The binding site on the target, a DUF4406 domain-containing protein from the Terrabacteria group, posed a problem of mixed chemistry. Its helices offered a largely nonpolar surface, flanked by arginines and an acidic loop. A binder had to cover that surface without leaving charged or hydrogen-bonding groups cut off from both water and partners.

Target sequence: MLLYIAGPVTGIEDDNLPAFEEAARKLRAAGHRAEIPHEFVTAGTWRGAMCQCIGRIAYRWATEPEDAFGLAVLEGWEESRGAKMEKAVAEAMGIPVKTVGEWTEGGKL

The starting design, an 88-residue minibinder: EKKIEKFKKEFLKKFNAQLDVILENNTDDKIIVESIVKLIKLLRILMKEKDIDKSKIKARKLKKELDPNNPDDRFVIKEIDEYLKLVS

Predicted structure:
């Protein structure tokens, strides 16, 4: 699957990049493709970044094959306004949302 | 057919601009998510539903969920009406 990784960024050292990169490594080792916001977000404001992230989720959902796209949430997503919003949008669209561990435990299709 | 594809391409541009409008105009996260979901429901109909008759049914059903007094919903209503006129 192509998995968008959602989690806390704002206010964390280095934009929490090490946690996102480790999650991506685990998901790729399990046979998934992975995408993190740090690869495409260029906006300097929360609103601008949210537009880019939600737009990317919508774009992937519109362009990936049926059932080939999902969200993986990091530990701490519950404390992130952005990650909570991304998860809520994805669930309303019928996109599967699981923890990194759940994506690696469930095996591959 | 070319007209439908042109409409879809123009909608993608409008979609990104409308995300910014929704986030700018609202401060309640529940309302923001609700408005974005309605916008994405239309995106799904336009991009994923290949059967035009089914797309019209889904678009009409979505329109019934929208409030014409809500500015974010009015954007979605306008786009639905333009689509239905195009494919009629």
């Amino acid at each position: 699957m192509l998995l968008y990784i959602a989690g806390p960024v704002t206010g964390i050292e280095d934009d929490n990049l090490p946690a996102f990169e480790e999650a991506a490594r685990k998901l790729r080792a399990a046979g998934h493709r992975a995408e993190i916001p740090h690869e495409f977000v260029t906006a300097g404001t929360w609103r601008g970044a949210m537009c880019q992230c939600i737009g990317r989720i919508a774009y992937r959902w519109a362009t990936e094959p049926e059932d080939a796209f999902g969200l993986a949430v990091l530990e701490g997503w519950e404390e992130s306004r952005g990650a909570k919003m991304e998860k809520a949008v994805a669930e309303a669209m019928g996109i599967p949302v699981k923890t990194v561990g759940e994506w690696t435990e469930g095996g591959k299709l | 057919e070319k007209k439908i594809e042109k409409f879809k391409k123009e909608f993608l541009k409008k979609f990104n601009a409308q995300l910014d409008v929704i986030l700018e105009n609202n401060t309640d996260d529940k309302i923001i998510v609700e408005s974005i979901v309605k916008l994405i429901k239309l995106l799904r109909i336009l991009m994923k539903e290949k059967d035009i008759d089914k797309s019209k049914i889904k678009a009409r059903k979505l329109k019934k969920e929208l409030d014409p007094n809500n500015p974010d919903d009015r954007f979605v209503i306008k786009e639905i009406d333009e689509y239905l006129k195009l494919v009629s």

All structures and binding effects here were computed rather than measured, and they could be mistaken. Each variant was built on the template, meaning the best design up to that point, and compared with it. Swaps always refer to the binder.

## Variant 1: D20K+I40V

Computed for D20K+I40V: essentially unaltered binding to the target. On binder helix 1, D20 had formed a salt bridge with target R47, whereas lysine lost it and only grazed target C51. On helix 2, the smaller V40 kept isoleucine's contacts with target W61 and M93. The salt bridge appeared dispensable, at least in this pairing, and the starting design remained the template.

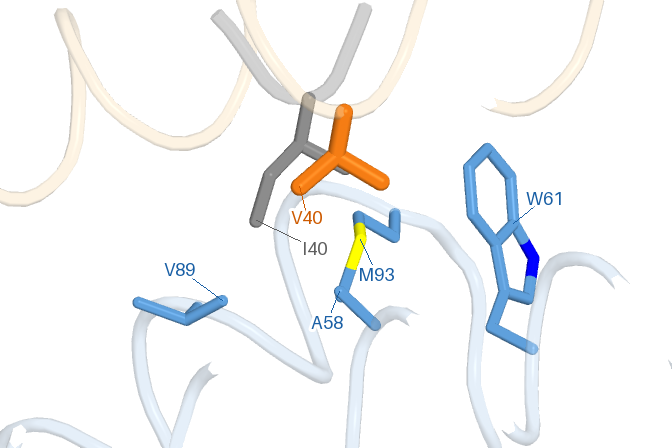
The I40V swap, with the old side chain in gray, the new one in orange, and target A58, W61, V89 and M93 in blue. Throughout, dashed lines are the polar contacts of just the one model drawn; the text counts only contacts that most of the models share.

## Variant 2: L19F

What L19F produced was weaker predicted binding. Leucine on helix 1 had rested against target I54, and phenylalanine reached target M50 and C51 as well. Some contacts formed elsewhere, but binder L23, D29 and V33 lost their packing against target M50, R81 and M85, respectively. The ring may have made room for itself at the expense of the wider fit.

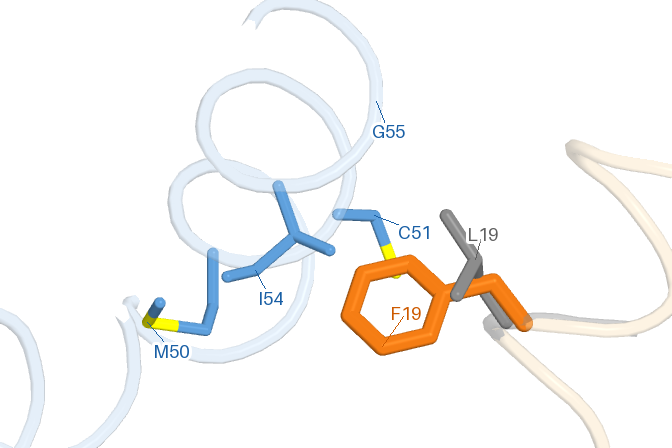
L19F beside target M50, C51, I54 and G55.

## Variant 3: E24K

When binding was assessed for E24K, the variant was predicted to bind about as strongly as the template. Glutamate and lysine at this helix 1 position both lay against target R47. Tolerance of a charge reversal suggested that the contact owed little to charge.

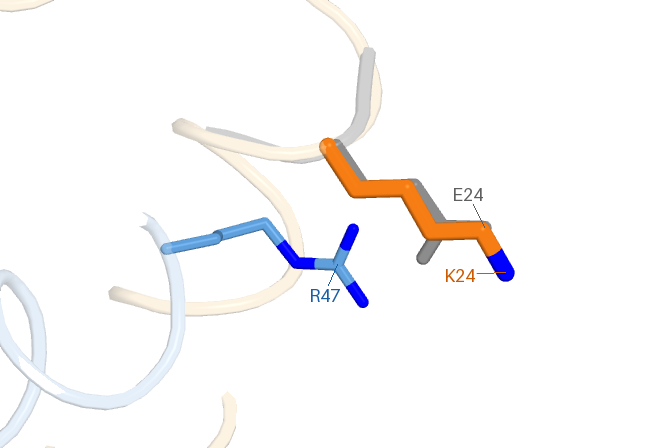
E24K beside target R47.

## Variant 4: M47L+K48R

In silico, the affinity of M47L+K48R improved, and this variant became the template. On helix 2, L47 kept methionine's contact with target A62 and added target Y59. R48 retained lysine's salt bridge to target E66 and hydrogen bond to the target E64 backbone, while the bond to the target W61 backbone passed to binder R44. Either better nonpolar packing or the rearranged polar network could have helped, as the swaps came together.

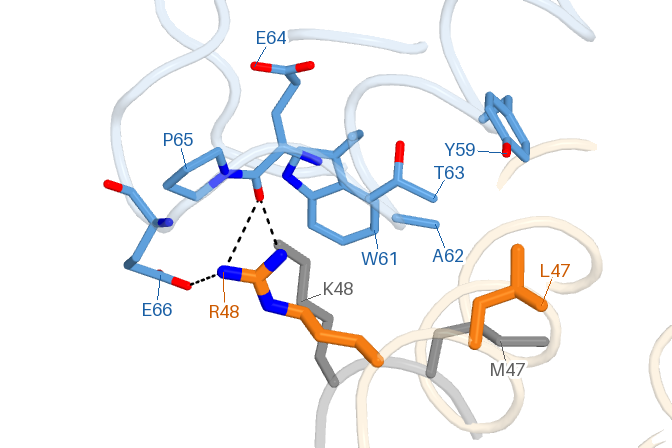
M47L+K48R with target Y59 and the stretch from W61 to E66.

## Variant 5: F15W+L23W

Computed for F15W+L23W: far weaker binding. On helix 1, W15 added target G55 to phenylalanine's contact with A58, and W23 added target W46 and M85 to leucine's contacts with R47 and M50. However, binder R44 lost its bond to target W61, and binder L47 left target Y59. Two bulky indoles may have disturbed how the helices sat, though neither could be blamed individually.

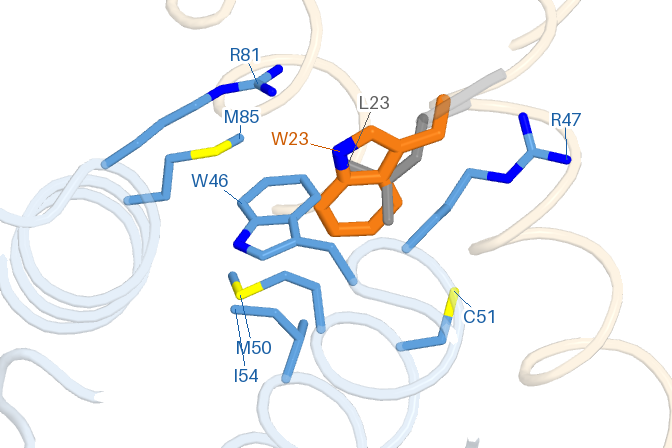
L23W among target W46, R47, M50, C51, I54, R81 and M85.

## Variant 6: R48I

R48I produced weaker modelled binding to the target. Arginine had bonded to the backbone of target E64 and paired with target E66, while isoleucine merely leaned on target A62. Binder R44 also lost its salt bridge to that glutamate. A hydrocarbon side chain offers neither charge nor hydrogen bonds, which probably made it a poor partner for the acidic loop.

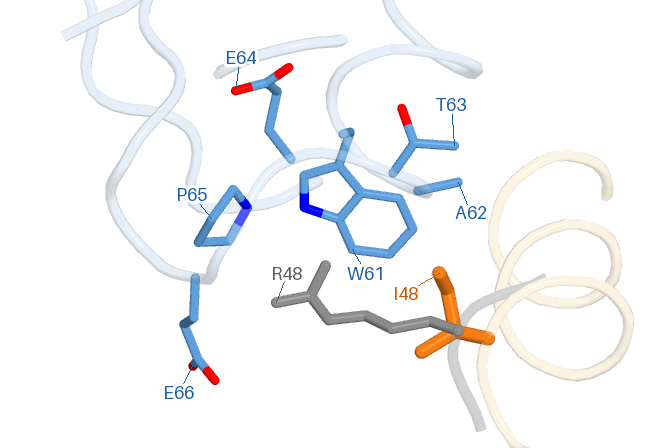
R48I beside the target stretch from W61 to E66.

## Variant 7: D29M

Assessed for binding, D29M was predicted to hold the target about as strongly as the template did. Aspartate on helix 2 had formed a salt bridge with target R81. Methionine gave that up, stayed against target R81 and M85, and reached target K84. New packing may have offset the lost charge pair, and the swap was not kept.

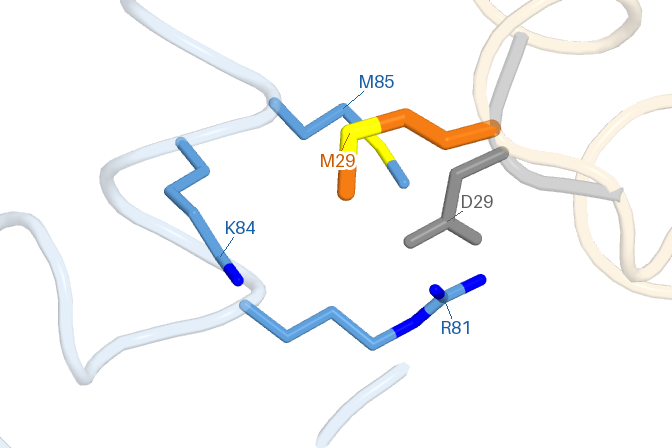
D29M with target R81, K84 and M85.

## Variant 8: L23F+V33A

In silico, the affinity of L23F+V33A declined sharply relative to the template. F23 kept leucine's partners and added target W46, C51 and M85. On helix 2, valine had fitted against target M85, A88 and V89, but alanine scarcely reached the last two. Hollowing out that nonpolar contact was a plausible cause, although this pair alone could not separate it from the effect of the larger ring.

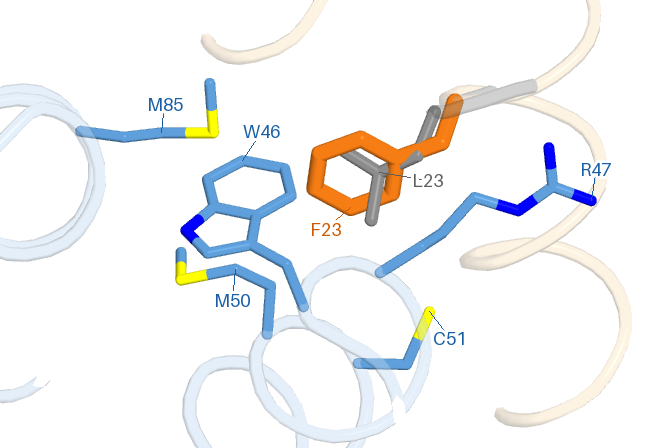
L23F among target W46, R47, M50, C51 and M85.

## Variant 9: N16Y

Computed for N16Y: tighter binding to the target. Asparagine on helix 1 had made no lasting contact, whereas tyrosine lay over target G55. Glycine leaves a helix's backbone exposed, and a flat aromatic ring can cover such a spot, so the gain probably came from newly buried surface. Y16 joined L47 and R48 in the template.

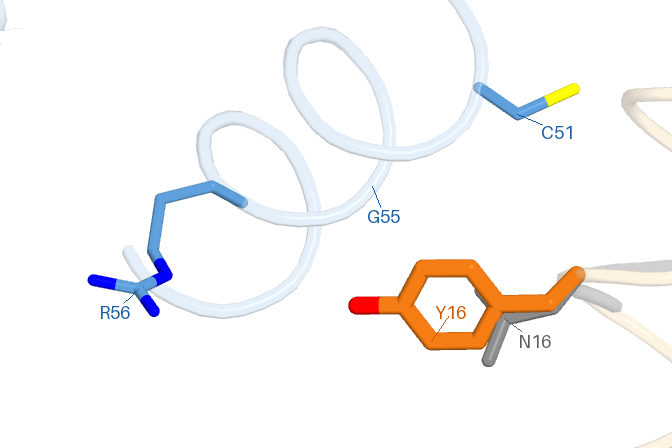
N16Y near target C51, G55 and R56.

## Variant 10: I36T+R48V

What I36T+R48V produced was much weaker predicted binding. I36 on helix 2 had spanned target I54 and V89, which the smaller, more polar threonine only brushed. V48 touched target A62 but lost arginine's backbone hydrogen bonds and its salt bridge to target E66. Binder R44 lost its polar links too. Nonpolar and polar contacts suffered together, and both losses may have counted.

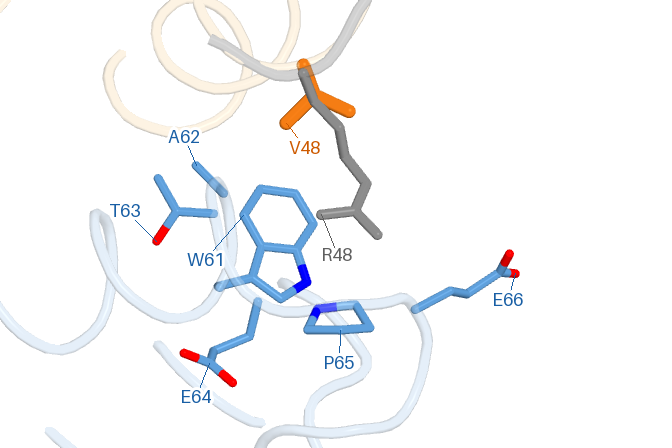
R48V alongside target residues W61 through E66.

## Variant 11: L23H+R48F

On assessment, L23H+R48F was expected to bind far less strongly than the template. Histidine stayed beside target R47 but exchanged leucine's contact with target M50 for M85. F48 lay against target Y59, A62 and T63, with none of arginine's polar bonds. That echoed R48I, and placing a polar ring at binder position 23 may have added to the cost.

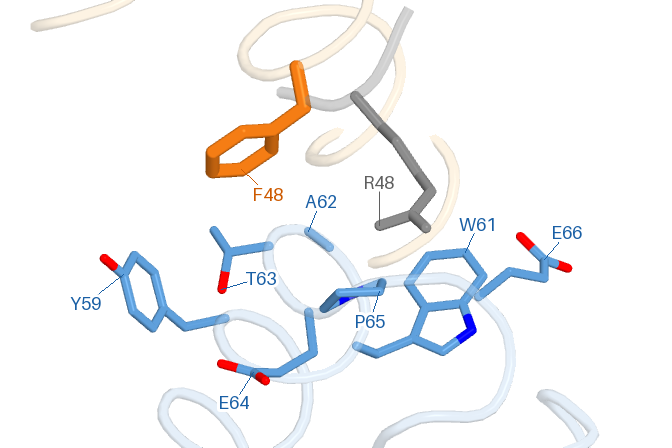
R48F with target Y59 and residues W61 through E66.

## Variant 12: L19H+D20M

The computed affinity of L19H+D20M fell below the template's. H19 kept leucine's neighbours, target C51 and I54, while M20 touched target R47 and C51 without aspartate's salt bridge. Binder I36 also lost contact with target I54 and V89. Since variant 1 had tolerated losing the same bridge, a polar histidine on nonpolar surface was the likelier, though unproven, cause.

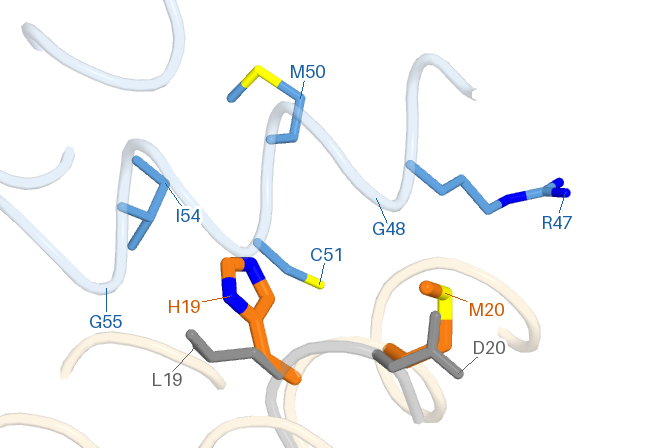
L19H+D20M with target R47, G48, M50, C51, I54 and G55.

## Variant 13: E24K

Computed for E24K on the updated template: practically unchanged binding. Lysine again took over glutamate's contact with target R47, and no other contacts shifted. Agreement between two backgrounds strengthened the inference that charge mattered little here. The template kept E24.

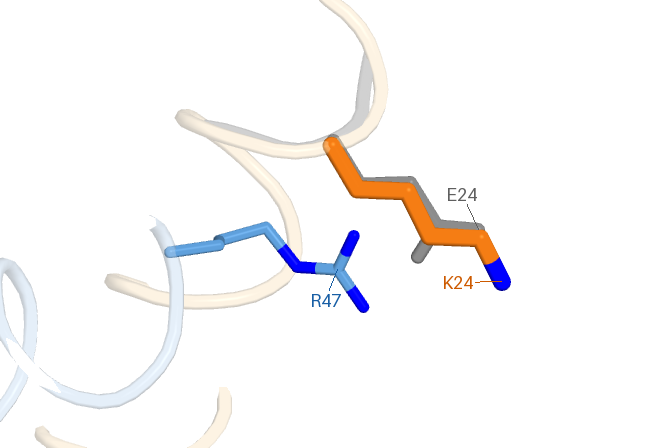
E24K next to target R47.

## Variant 14: R44V

R44V produced tighter predicted binding and was carried into the template. Arginine on helix 2 had touched target W61 and A62, bonded to the W61 backbone and paired with target E66. Valine kept only the A62 contact. Binder L43 now met that alanine too, and binder R48 took up the bond to target W61, though its salt bridge with target E66 became a simple contact. A compact side chain may have relieved crowding between neighbouring arginines and let the helix settle.

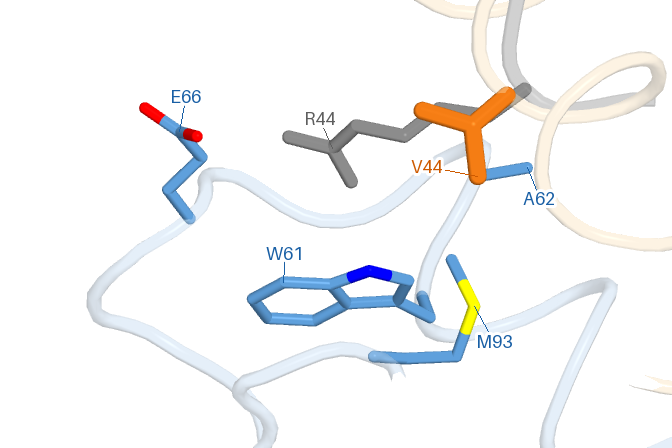
R44V with target W61, A62, E66 and M93.

## Variant 15: I40V+L47F

When I40V+L47F was assessed, its modelled binding roughly matched the template's. V40 preserved isoleucine's contacts with target A58 and M93. F47 stayed on target A62 but lost leucine's contact with target Y59. Both positions seemed to allow some variation in nonpolar size, and neither swap was retained.

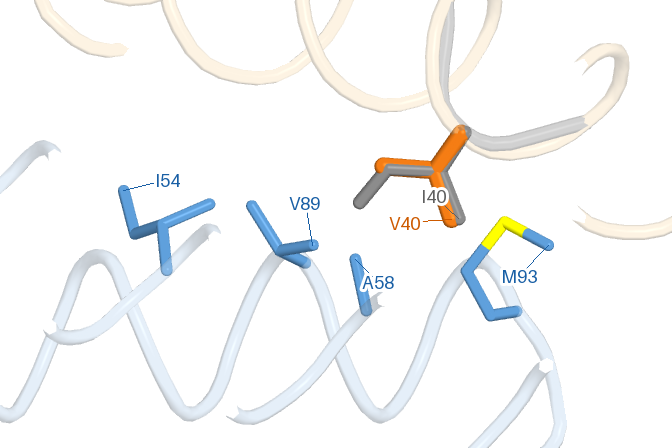
I40V among target I54, A58, V89 and M93.

## Variant 16: L12V+L19F

In silico, the affinity of L12V+L19F declined. Shortening L12 on helix 1 removed its contact with target Y59. F19 touched target I54 and G55 where leucine had touched C51 and I54, and binder V33 and I36 each lost some packing. Phenylalanine had already been unfavorable alone, so it could have explained the decline, leaving the cost of L12V uncertain.

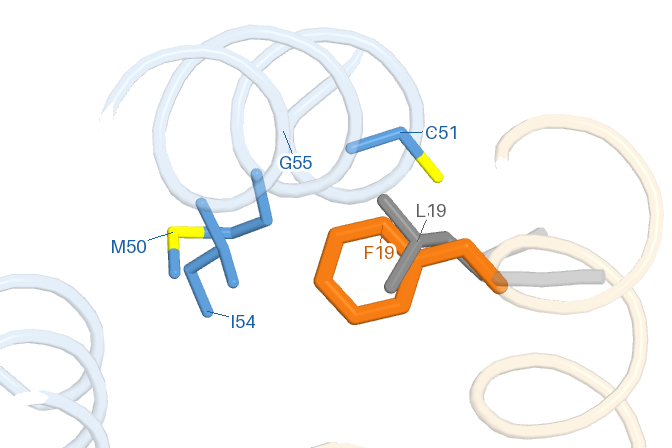
L19F with target M50, C51, I54 and G55.

## Variant 17: L23F

Computed for L23F alone: about the same binding, so the template kept leucine. The ring added target W46, C51, I54 and M85 to the existing contacts with R47 and M50, yet the wider reach brought no evident benefit. This result pointed to V33A as the main liability in variant 8, with the caution that the template had changed in between.

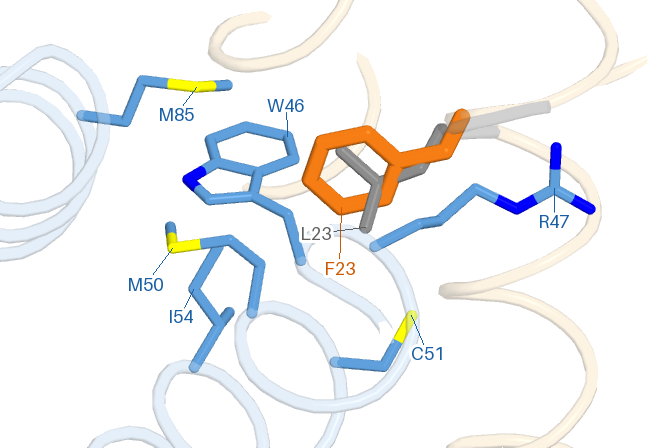
L23F among target W46, R47, M50, C51, I54 and M85.

## Variant 18: L47A

What L47A produced was essentially unaltered predicted binding, and it was not adopted. Alanine kept the contact with target A62 and lost target Y59, while binder R48 gained contact with target W61 and recovered its salt bridge to target E66. Either leucine's bulk mattered little or the neighbouring arginine compensated for its removal.

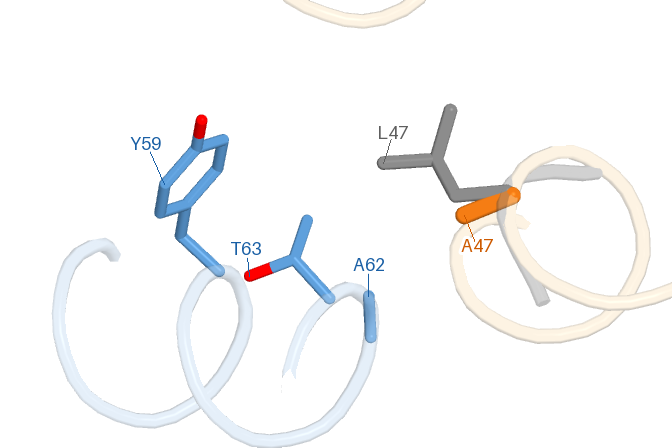
L47A beside target Y59, A62 and T63.

## The final design and its lessons

The best design overall was variant 14, which carried N16Y+R44V+M47L+K48R relative to the start. It was predicted to bind far better than the starting design, and its interface was modelled with confidence.

Final sequence: EKKIEKFKKEFLKKFYAQLDVILENNTDDKIIVESIVKLIKLLVILLREKDIDKSKIKARKLKKELDPNNPDDRFVIKEIDEYLKLVS

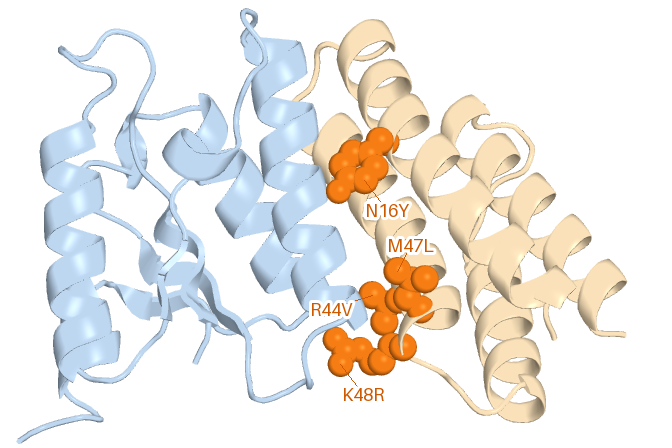
The whole final complex, with the target in pale blue, the binder in pale orange, and side chains that differ from the start as orange spheres.

The predictions favored a closely fitted nonpolar face across two binder helices. On helix 1, that meant leucine at 19 against target C51 and I54, leucine or phenylalanine at 23, and tyrosine at 16, which in the final model both covered target G55 and hydrogen-bonded to its backbone. On helix 2, binder V33 and I36 covered the surface around target V89 and appeared important, although the evidence came from paired swaps. At binder position 44, compact valine against target A62 was preferred to arginine.

The clearest polar preference was at binder position 48, where arginine donated hydrogen bonds to the target backbone at W61 and E64. The charges at binder positions 20, 24 and 29 seemed negotiable, as did nonpolar size at 40 and 47. The predictions argued against hydrophobic residues at 48, rings at 19 and paired tryptophans at 15 and 23, and more tentatively against histidine at 23 or smaller side chains at 33 and 36. Overall, they favored nonpolar side chains sized to the target's helices, with a positively charged hydrogen-bond donor facing its acidic loop.